The target is a restriction endonuclease from Erysipelotrichales.

Target sequence: MNTTRNEFLRLDFIQALIKFSNGKISEKEANSIANRKLRLTDFSDGSPLAHKGPRWLAKHIVRTMTFE

Starting binder sequence: MSEKEFRVLLEYITEFFRDQVKDSEGKSKEEKKEIAEEFKETSEDLKNVLKKRLSKRQKKKLEKFIEKLYEIFLAFAEGKLGSIDEVFRKALQ

In silico complex, binder last:
């Protein structure tokens, strides 16, 4: 397992959440979402997300969220 | 950042580039351009969050690398590159 790649993937996911929410998701909230939702096995070969990546997952999550 | 870590970062961005080009295949010229711009913007966001870990030399190389991949993607979007294989070959140069 490449720990350096996984760190970049997590950072990429966090920044994508903030970007796609137009800043409505804070850095603290994005870290919390990553802890709950980011499963690195989802991006391994043979998984449904392998070719979509963390940026797609972040966009998907933001689309399903309600902001008040 | 160590040179080993920097190489992993470039490989990570290259993986995303390949996935985005594949995802754009068969879409309209305008949709391909939108995907290319999103690739560039999100890759620059990742660069910015890592800016304190990058030397000036690494940051400049990364900026050039992202721009190179973006230009290749735009050429693909405009029909100037005939296949995904040609896109990937250019990305490796």
């Amino acid at each position: 397992m490449n720990t350096t790649r996984n760190e970049f993937l997590r950072l990429d996911f966090i920044q994508a959440l903030i970007k796609f929410s137009n800043g409505k998701i804070s850095e603290k909230e994005a870290n919390s979402i990553a802890n709950r939702k980011l499963r690195l096995t989802d991006f391994s070969d043979g998984s449904p997300l392998a070719h979509k990546g963390p940026r797609w997952l972040a966009k998907h999550i933001v689309r399903t969220m309600t902001f008040e | 950042m160590s040179e080993k870590e920097f190489r992993v970062l470039l490989e990570y961005i290259t993986e995303f580039f390949r996935d985005q080009v594949k995802d754009s295949e068969g879409k309209s010229k305008e949709e391909k351009k939108e995907i290319a711009e999103e690739f560039k913007e999100t890759s620059e966001d990742l660069k910015n969050v890592l800016k304190k870990r990058l030397s000036k030399r690494q940051k400049k190389k990364l900026e050039k690398f992202i721009e190179k991949l973006y230009e290749i993607f735009l050429a693909f979007a405009e029909g100037k590159l005939g296949s995904i294989d040609e896109v990937f070959r250019k990305a490796l140069q």

All structures and mutational effects below come from comparing computer-predicted complexes, and none has been measured.

The first mutant, L9V/E15K, is predicted to bind far worse than the starting design, which remains the baseline. In binder helix 1, L9 rests against target F8 and E15 forms a salt bridge with target R5. The mutant cannot be placed reliably, but valine may fall short of the ring, and lysine would face a like charge.

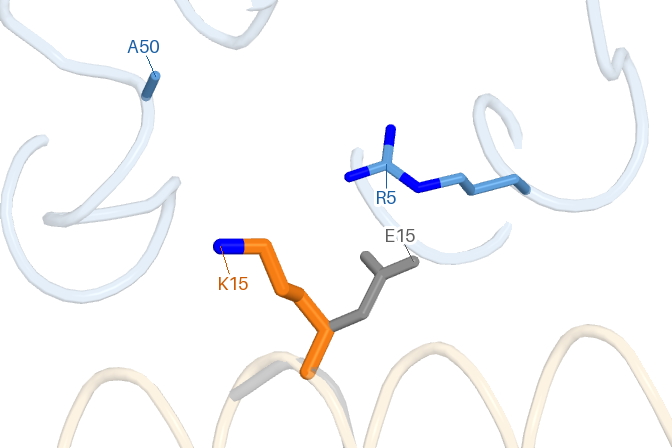
E15K overlaid on the baseline pose near target R5 and A50, with the old side chain gray, the new one orange and target residues blue. Only one of the repeated predictions is pictured each time, with dashes for its possible hydrogen bonds; only those that persist from model to model count as bonds in the text.

L9I/L46Y/R53Y ranks far worse, and its binding mode is uncertain. It alters the L9 contact with target F8 and two positions in binder helix 2: L46, which lies against target L11 and D12, and R53, which pairs with target E7. Crowding by Y46 or loss of the charge pair could be responsible.

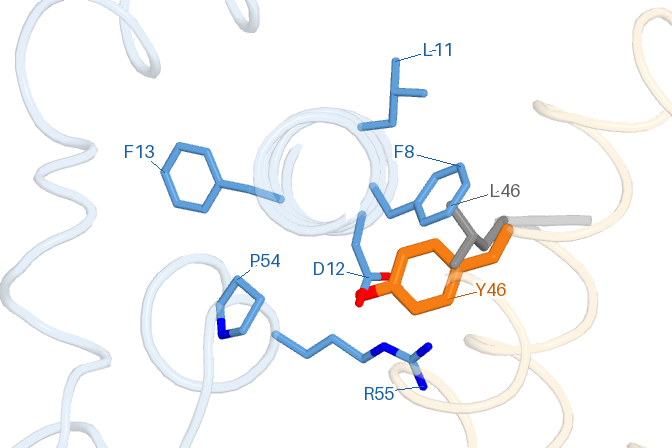
L46Y overlaid on the baseline pose among target F8, L11, D12 and R55.

E41R/L46Y is expected to reduce affinity sharply, again without a dependable model of the complex. Binder E41, in helix 2, normally forms a salt bridge with target K19. Arginine would turn that attraction into repulsion, so the bulky Y46 cannot be singled out.

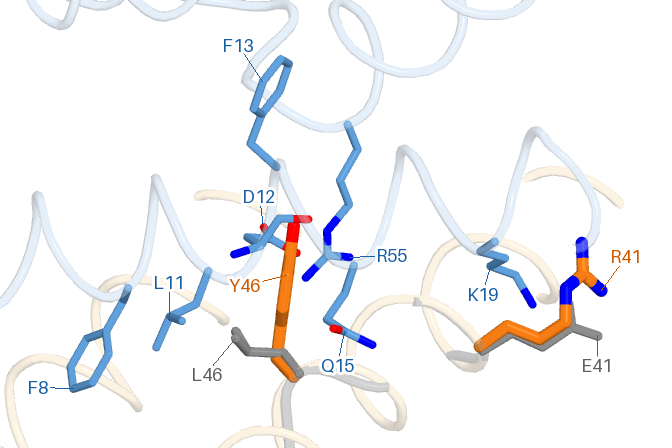
E41R and L46Y overlaid on the baseline pose near target L11, D12, Q15 and K19.

L9I/F16T/R53K is predicted to diminish binding greatly. Binder L9 and R53 ordinarily meet target F8 and E7, while F16, in helix 1, leans on target R55. Threonine offers much less surface and the other mutations subtly change shape and reach, but the placement is too uncertain to separate their effects.

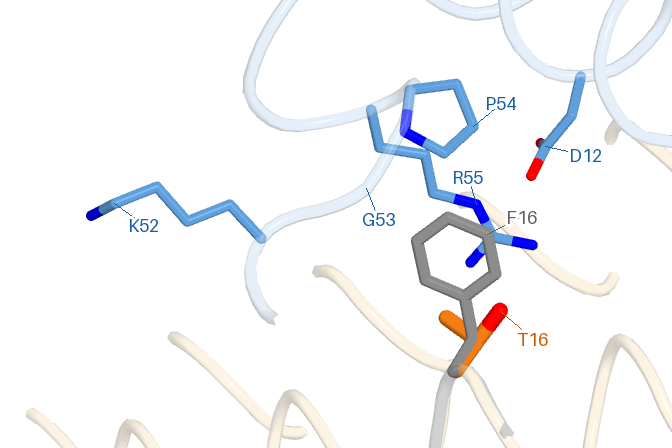
F16T overlaid on the baseline pose beside target G53, P54 and R55.

T42G is predicted to bind better and becomes the baseline. Binder T42, in helix 2, touches target K19 and R55 and hydrogen-bonds to the latter; glycine bonds to R55 through its backbone. Binder D45 gains contact with target K19, although binder E38 loses target F20 and K59, and binder L46 loses target L11. Removing the side chain may let the helix settle more comfortably around target R55.

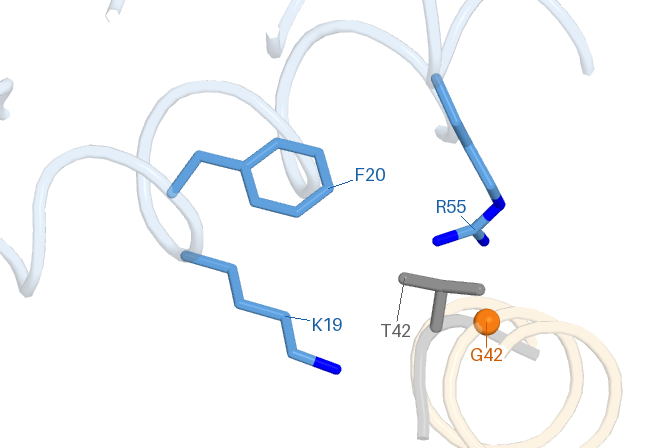
T42G with target K19, F20 and R55.

E5K/D19N/D23W, all in helix 1, is expected to enhance affinity and is carried forward. Binder K5 retains the contact with target T4 and adds a salt bridge to target E7. Binder N19 stays against target H51 and, as an amide, can donate a new hydrogen bond to the target A50 backbone. Binder W23 grazes target H51, whereas aspartate had no lasting partner. Any of these could contribute to the gain.

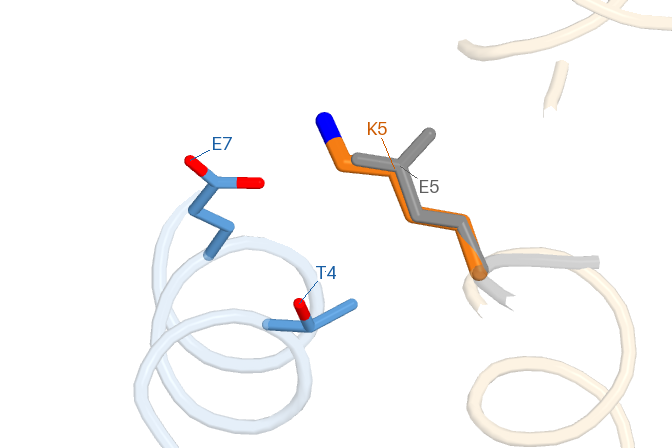
E5K with target T4 and E7.

E15L/W23G/D45E ranks far below this baseline and yields no trustworthy complex. It removes the salt bridge from binder E15 to target R5 and the ring near target H51. It also lengthens binder residue 45, an acid in helix 2 that pairs with target K19 and R55. The cost may be shared among these sites.

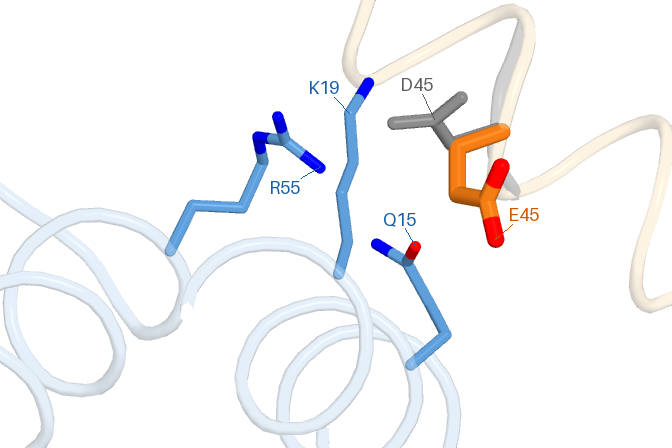
D45E overlaid on the baseline pose near target Q15, K19 and R55.

V8G leaves predicted binding essentially unchanged and is not adopted. Binder V8, in helix 1, nestles against target T4, R5 and F8. Glycine only skims target T4 and F8, and binder K5 also loses touch with T4. Despite its several neighbors, the valine side chain appears dispensable.

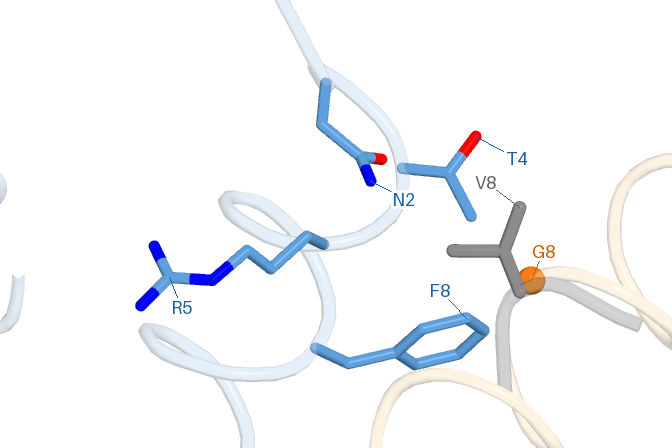
V8G with target N2, T4, R5 and F8.

F16Y/Q20H/L46I is predicted to bind worse. Binder Y16 keeps its contact with target R55 and adds a hydrogen bond, and binder I46 still meets target D12. In helix 1, H20 gives up the faint contact that Q20 makes with target H51. These small differences do not clearly explain the decline.

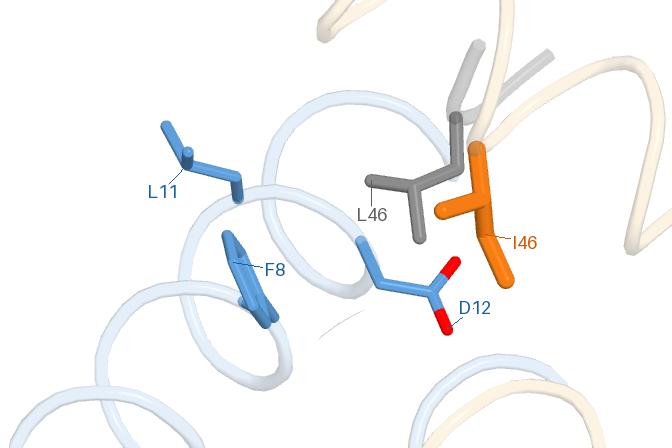
L46I with target F8, L11 and D12.

V8Q/G42D/L46K is expected to reduce affinity substantially. Binder Q8 hydrogen-bonds to target T4 but leaves target R5 and F8, and binder M1 also loses F8. Binder D42 and K46 form salt bridges with target R55 and D12, respectively. The new polar pairs may not repay the cost of shedding water and losing nonpolar contact.

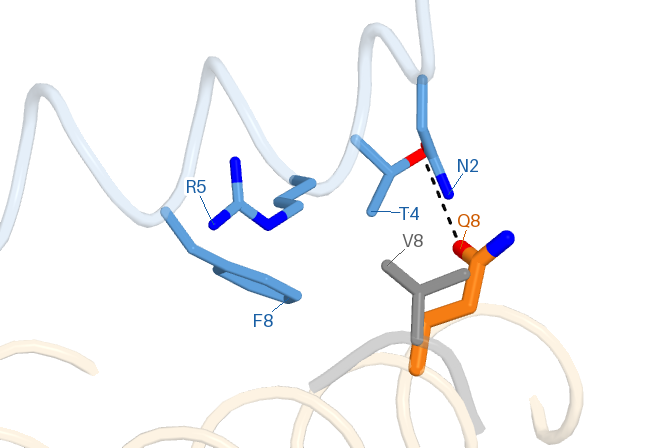
V8Q with target N2, T4, R5 and F8.

K22Y/D45L is predicted to boost binding and becomes the baseline. Binder Y22, in helix 1, meets target H51 as lysine did, now with an aromatic ring. Binder L45 trades salt bridges to target K19 and R55 for a fit against target Q15 and K19, plausibly along their hydrocarbon portions. Elsewhere, binder F16 reaches target P54, binder W23 reaches target K52, and binder E38 regains its salt bridge to target K59. The benefit cannot be assigned to either mutation alone.

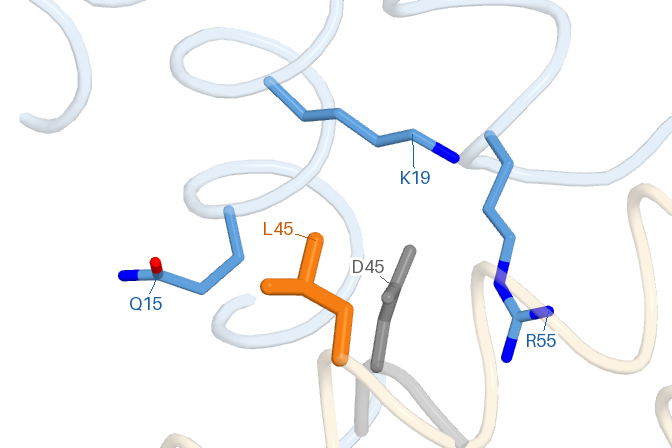
D45L with target Q15, K19 and R55.

Q20P/Y22F/F39V ranks far worse, with no reliable placement on the target. In the baseline, binder Q20 brushes target H51, K52 and G53, binder Y22 lies against target H51, and the backbone of binder F39 hydrogen-bonds to target R55. Proline could distort helix 1, although the lost hydroxyl at 22 or smaller side chain at 39 may also matter.

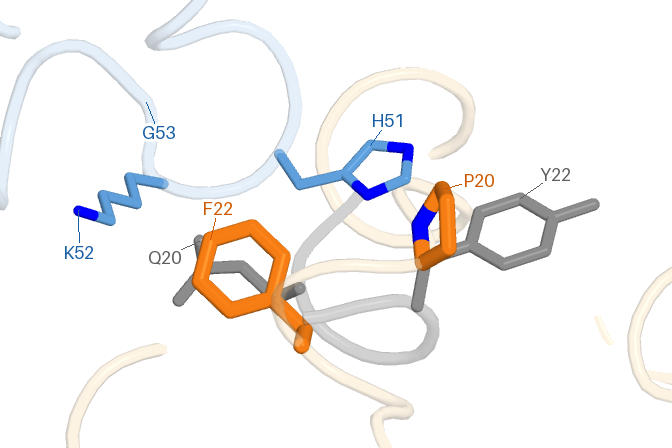
Q20P and Y22F overlaid on the baseline pose near target H51, K52 and G53.

F16Q/V49A ranks about level with the baseline, which is retained. Binder Q16 keeps target R55 but loses P54, while binder A49, in helix 2, still touches target L11 and Q15. Binder N19 gains target K52 but drops its bond to target A50, and binder Q20 gains a hydrogen bond to target R55. Binder W23 and L45 lose target H51 and Q15, respectively. The gains and losses may cancel.

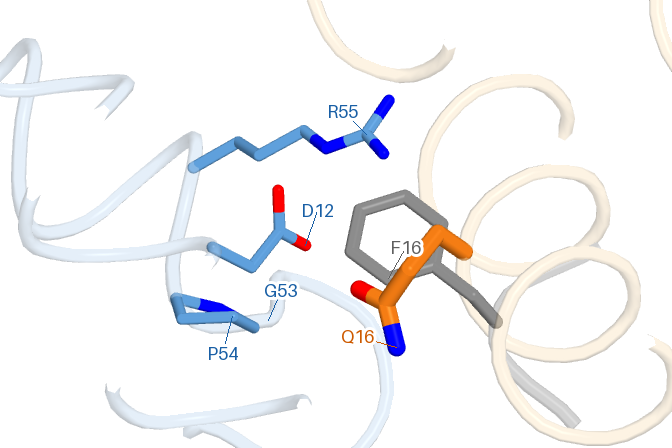
F16Q with target D12, G53, P54 and R55.

Y12R/N19L/E41K is predicted to diminish binding severely, and its position on the target is unresolved. Binder Y12, in helix 1, lies against target F8, L9 and D12 and hydrogen-bonds to D12. Besides removing this ring, the mutant loses the amide that bonds to target A50 and reverses the charge facing target K19.

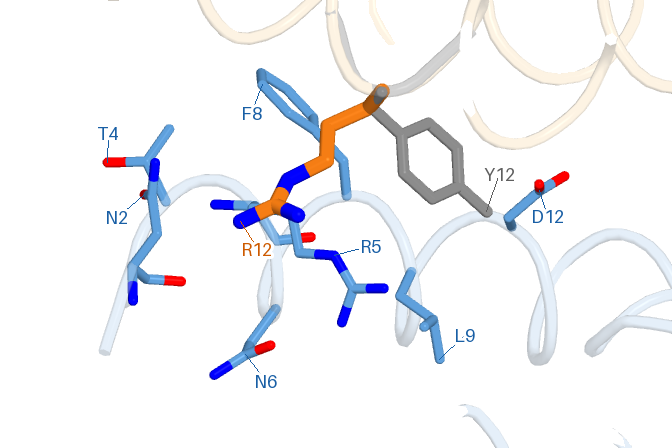
Y12R overlaid on the baseline pose near target R5, F8, L9 and D12.

Y12E alone is predicted to bind far worse, also without a credible complex. Glutamate cannot cover target F8 and L9 as tyrosine does, and it would bring negative charge toward target D12. Since replacements of either charge appear in much poorer mutants, the ring and its hydroxyl are probably what suit this site.

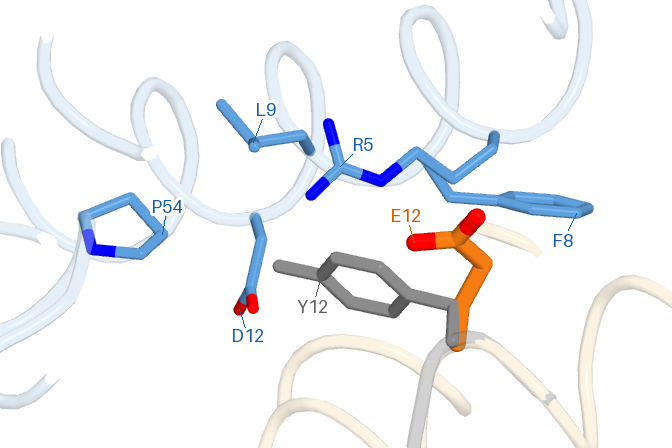
Y12E overlaid on the baseline pose near target F8, L9 and D12.

Q20K is expected to reduce affinity markedly. Of the light contacts between binder Q20 and target H51, K52 and G53, lysine retains only K52. Binder F16 loses target P54, binder E38 loses target K59, and the binder F39 backbone loses target R55. Positive charge near this basic stretch may shift the binder, although the histidine and proline mutants leave open that glutamine's shape also matters.

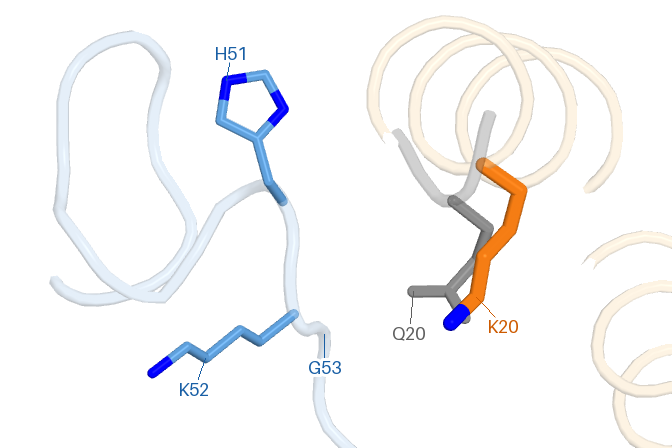
Q20K with target H51, K52 and G53.

E15Q/N19I/L50I ranks far worse. Binder Q15 reduces the salt bridge with target R5 to a hydrogen bond. Binder I19 moves from target A50 and H51 to K52, forfeiting the bond to the A50 backbone. Binder Y22 and W23 both lose target H51, and W23 loses K52 as well. In helix 2, I50 only grazes target L11, whereas leucine fits against both F8 and L11. The weakening seems to span both helices.

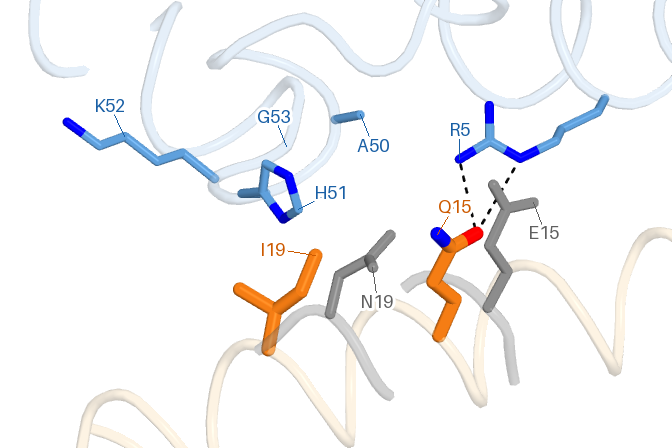
E15Q and N19I with target R5, A50, H51 and K52.

For F16L/L46Y, predicted binding is far worse. Binder L16 keeps target P54 but loses R55, and binder L45 loses target Q15. Binder Y46 preserves contact with target L11 and D12 while adding F8, including a hydrogen bond to its backbone. Every mutant replacing L46 ranks lower, hinting that leucine fits best, but none changes it alone.

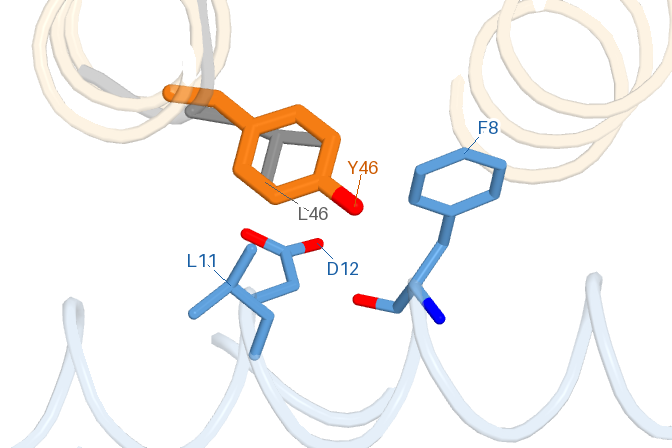
L46Y with target F8, L11 and D12.

W23D, which restores the starting residue, is predicted to diminish binding greatly. Binder W23 spreads across target H51, K52 and W56, whereas aspartate finds no stable partner. Binder F16, Y22 and L50 also lose target P54, H51 and L11, respectively. The large ring probably anchors this end of the interface, consistent with the poor result for the mutant containing W23G.

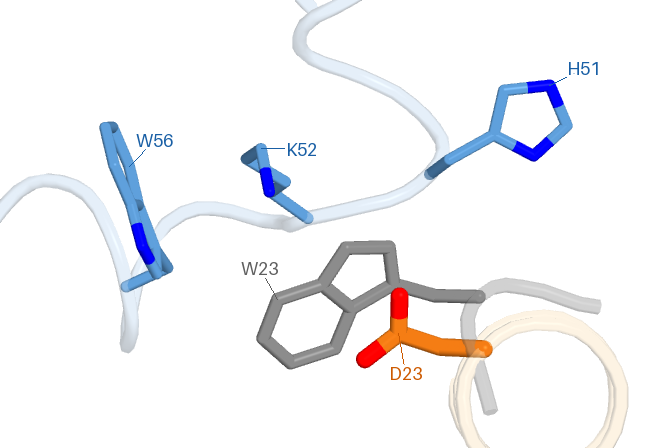
W23D with target H51, K52 and W56.

The best design is the last baseline, E5K/D19N/K22Y/D23W/T42G/D45L. It is predicted to bind far better than the starting design, and its interface is modelled with confidence.

Final binder sequence: MSEKKFRVLLEYITEFFRNQVYWSEGKSKEEKKEIAEEFKEGSELLKNVLKKRLSKRQKKKLEKFIEKLYEIFLAFAEGKLGSIDEVFRKALQ

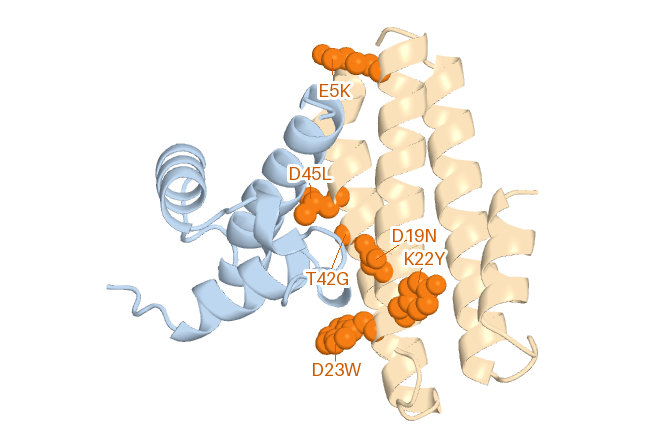
The final complex, with the target pale blue, the binder pale orange and side chains that differ from the start shown as orange spheres.

The predictions favor a binder with aromatic anchors on two parts of this target: tyrosine at binder position 12 against target F8, L9 and D12, and tryptophan at 23 against target H51, K52 and W56. Single mutations also support glycine over threonine at binder position 42, beside target R55, and glutamine over lysine at 20.

Evidence from combined mutations is less direct. It favors binder N19 and Y22 around target A50 and H51, and leucines at binder positions 45, 46 and 50 along target F8, L11, D12, Q15 and K19. It also supports keeping binder E15 and E41 opposite target R5 and K19. Binder position 8 tolerates glycine, and positions 16 and 49 accept glutamine and alanine together.

The predictions disfavor charged replacements for the aromatic anchors, positive charge facing the target's basic residues and, more tentatively, proline within helix 1 or tyrosine at binder position 46. Extra hydrogen bonds and salt bridges do not by themselves ensure better predicted binding to this surface.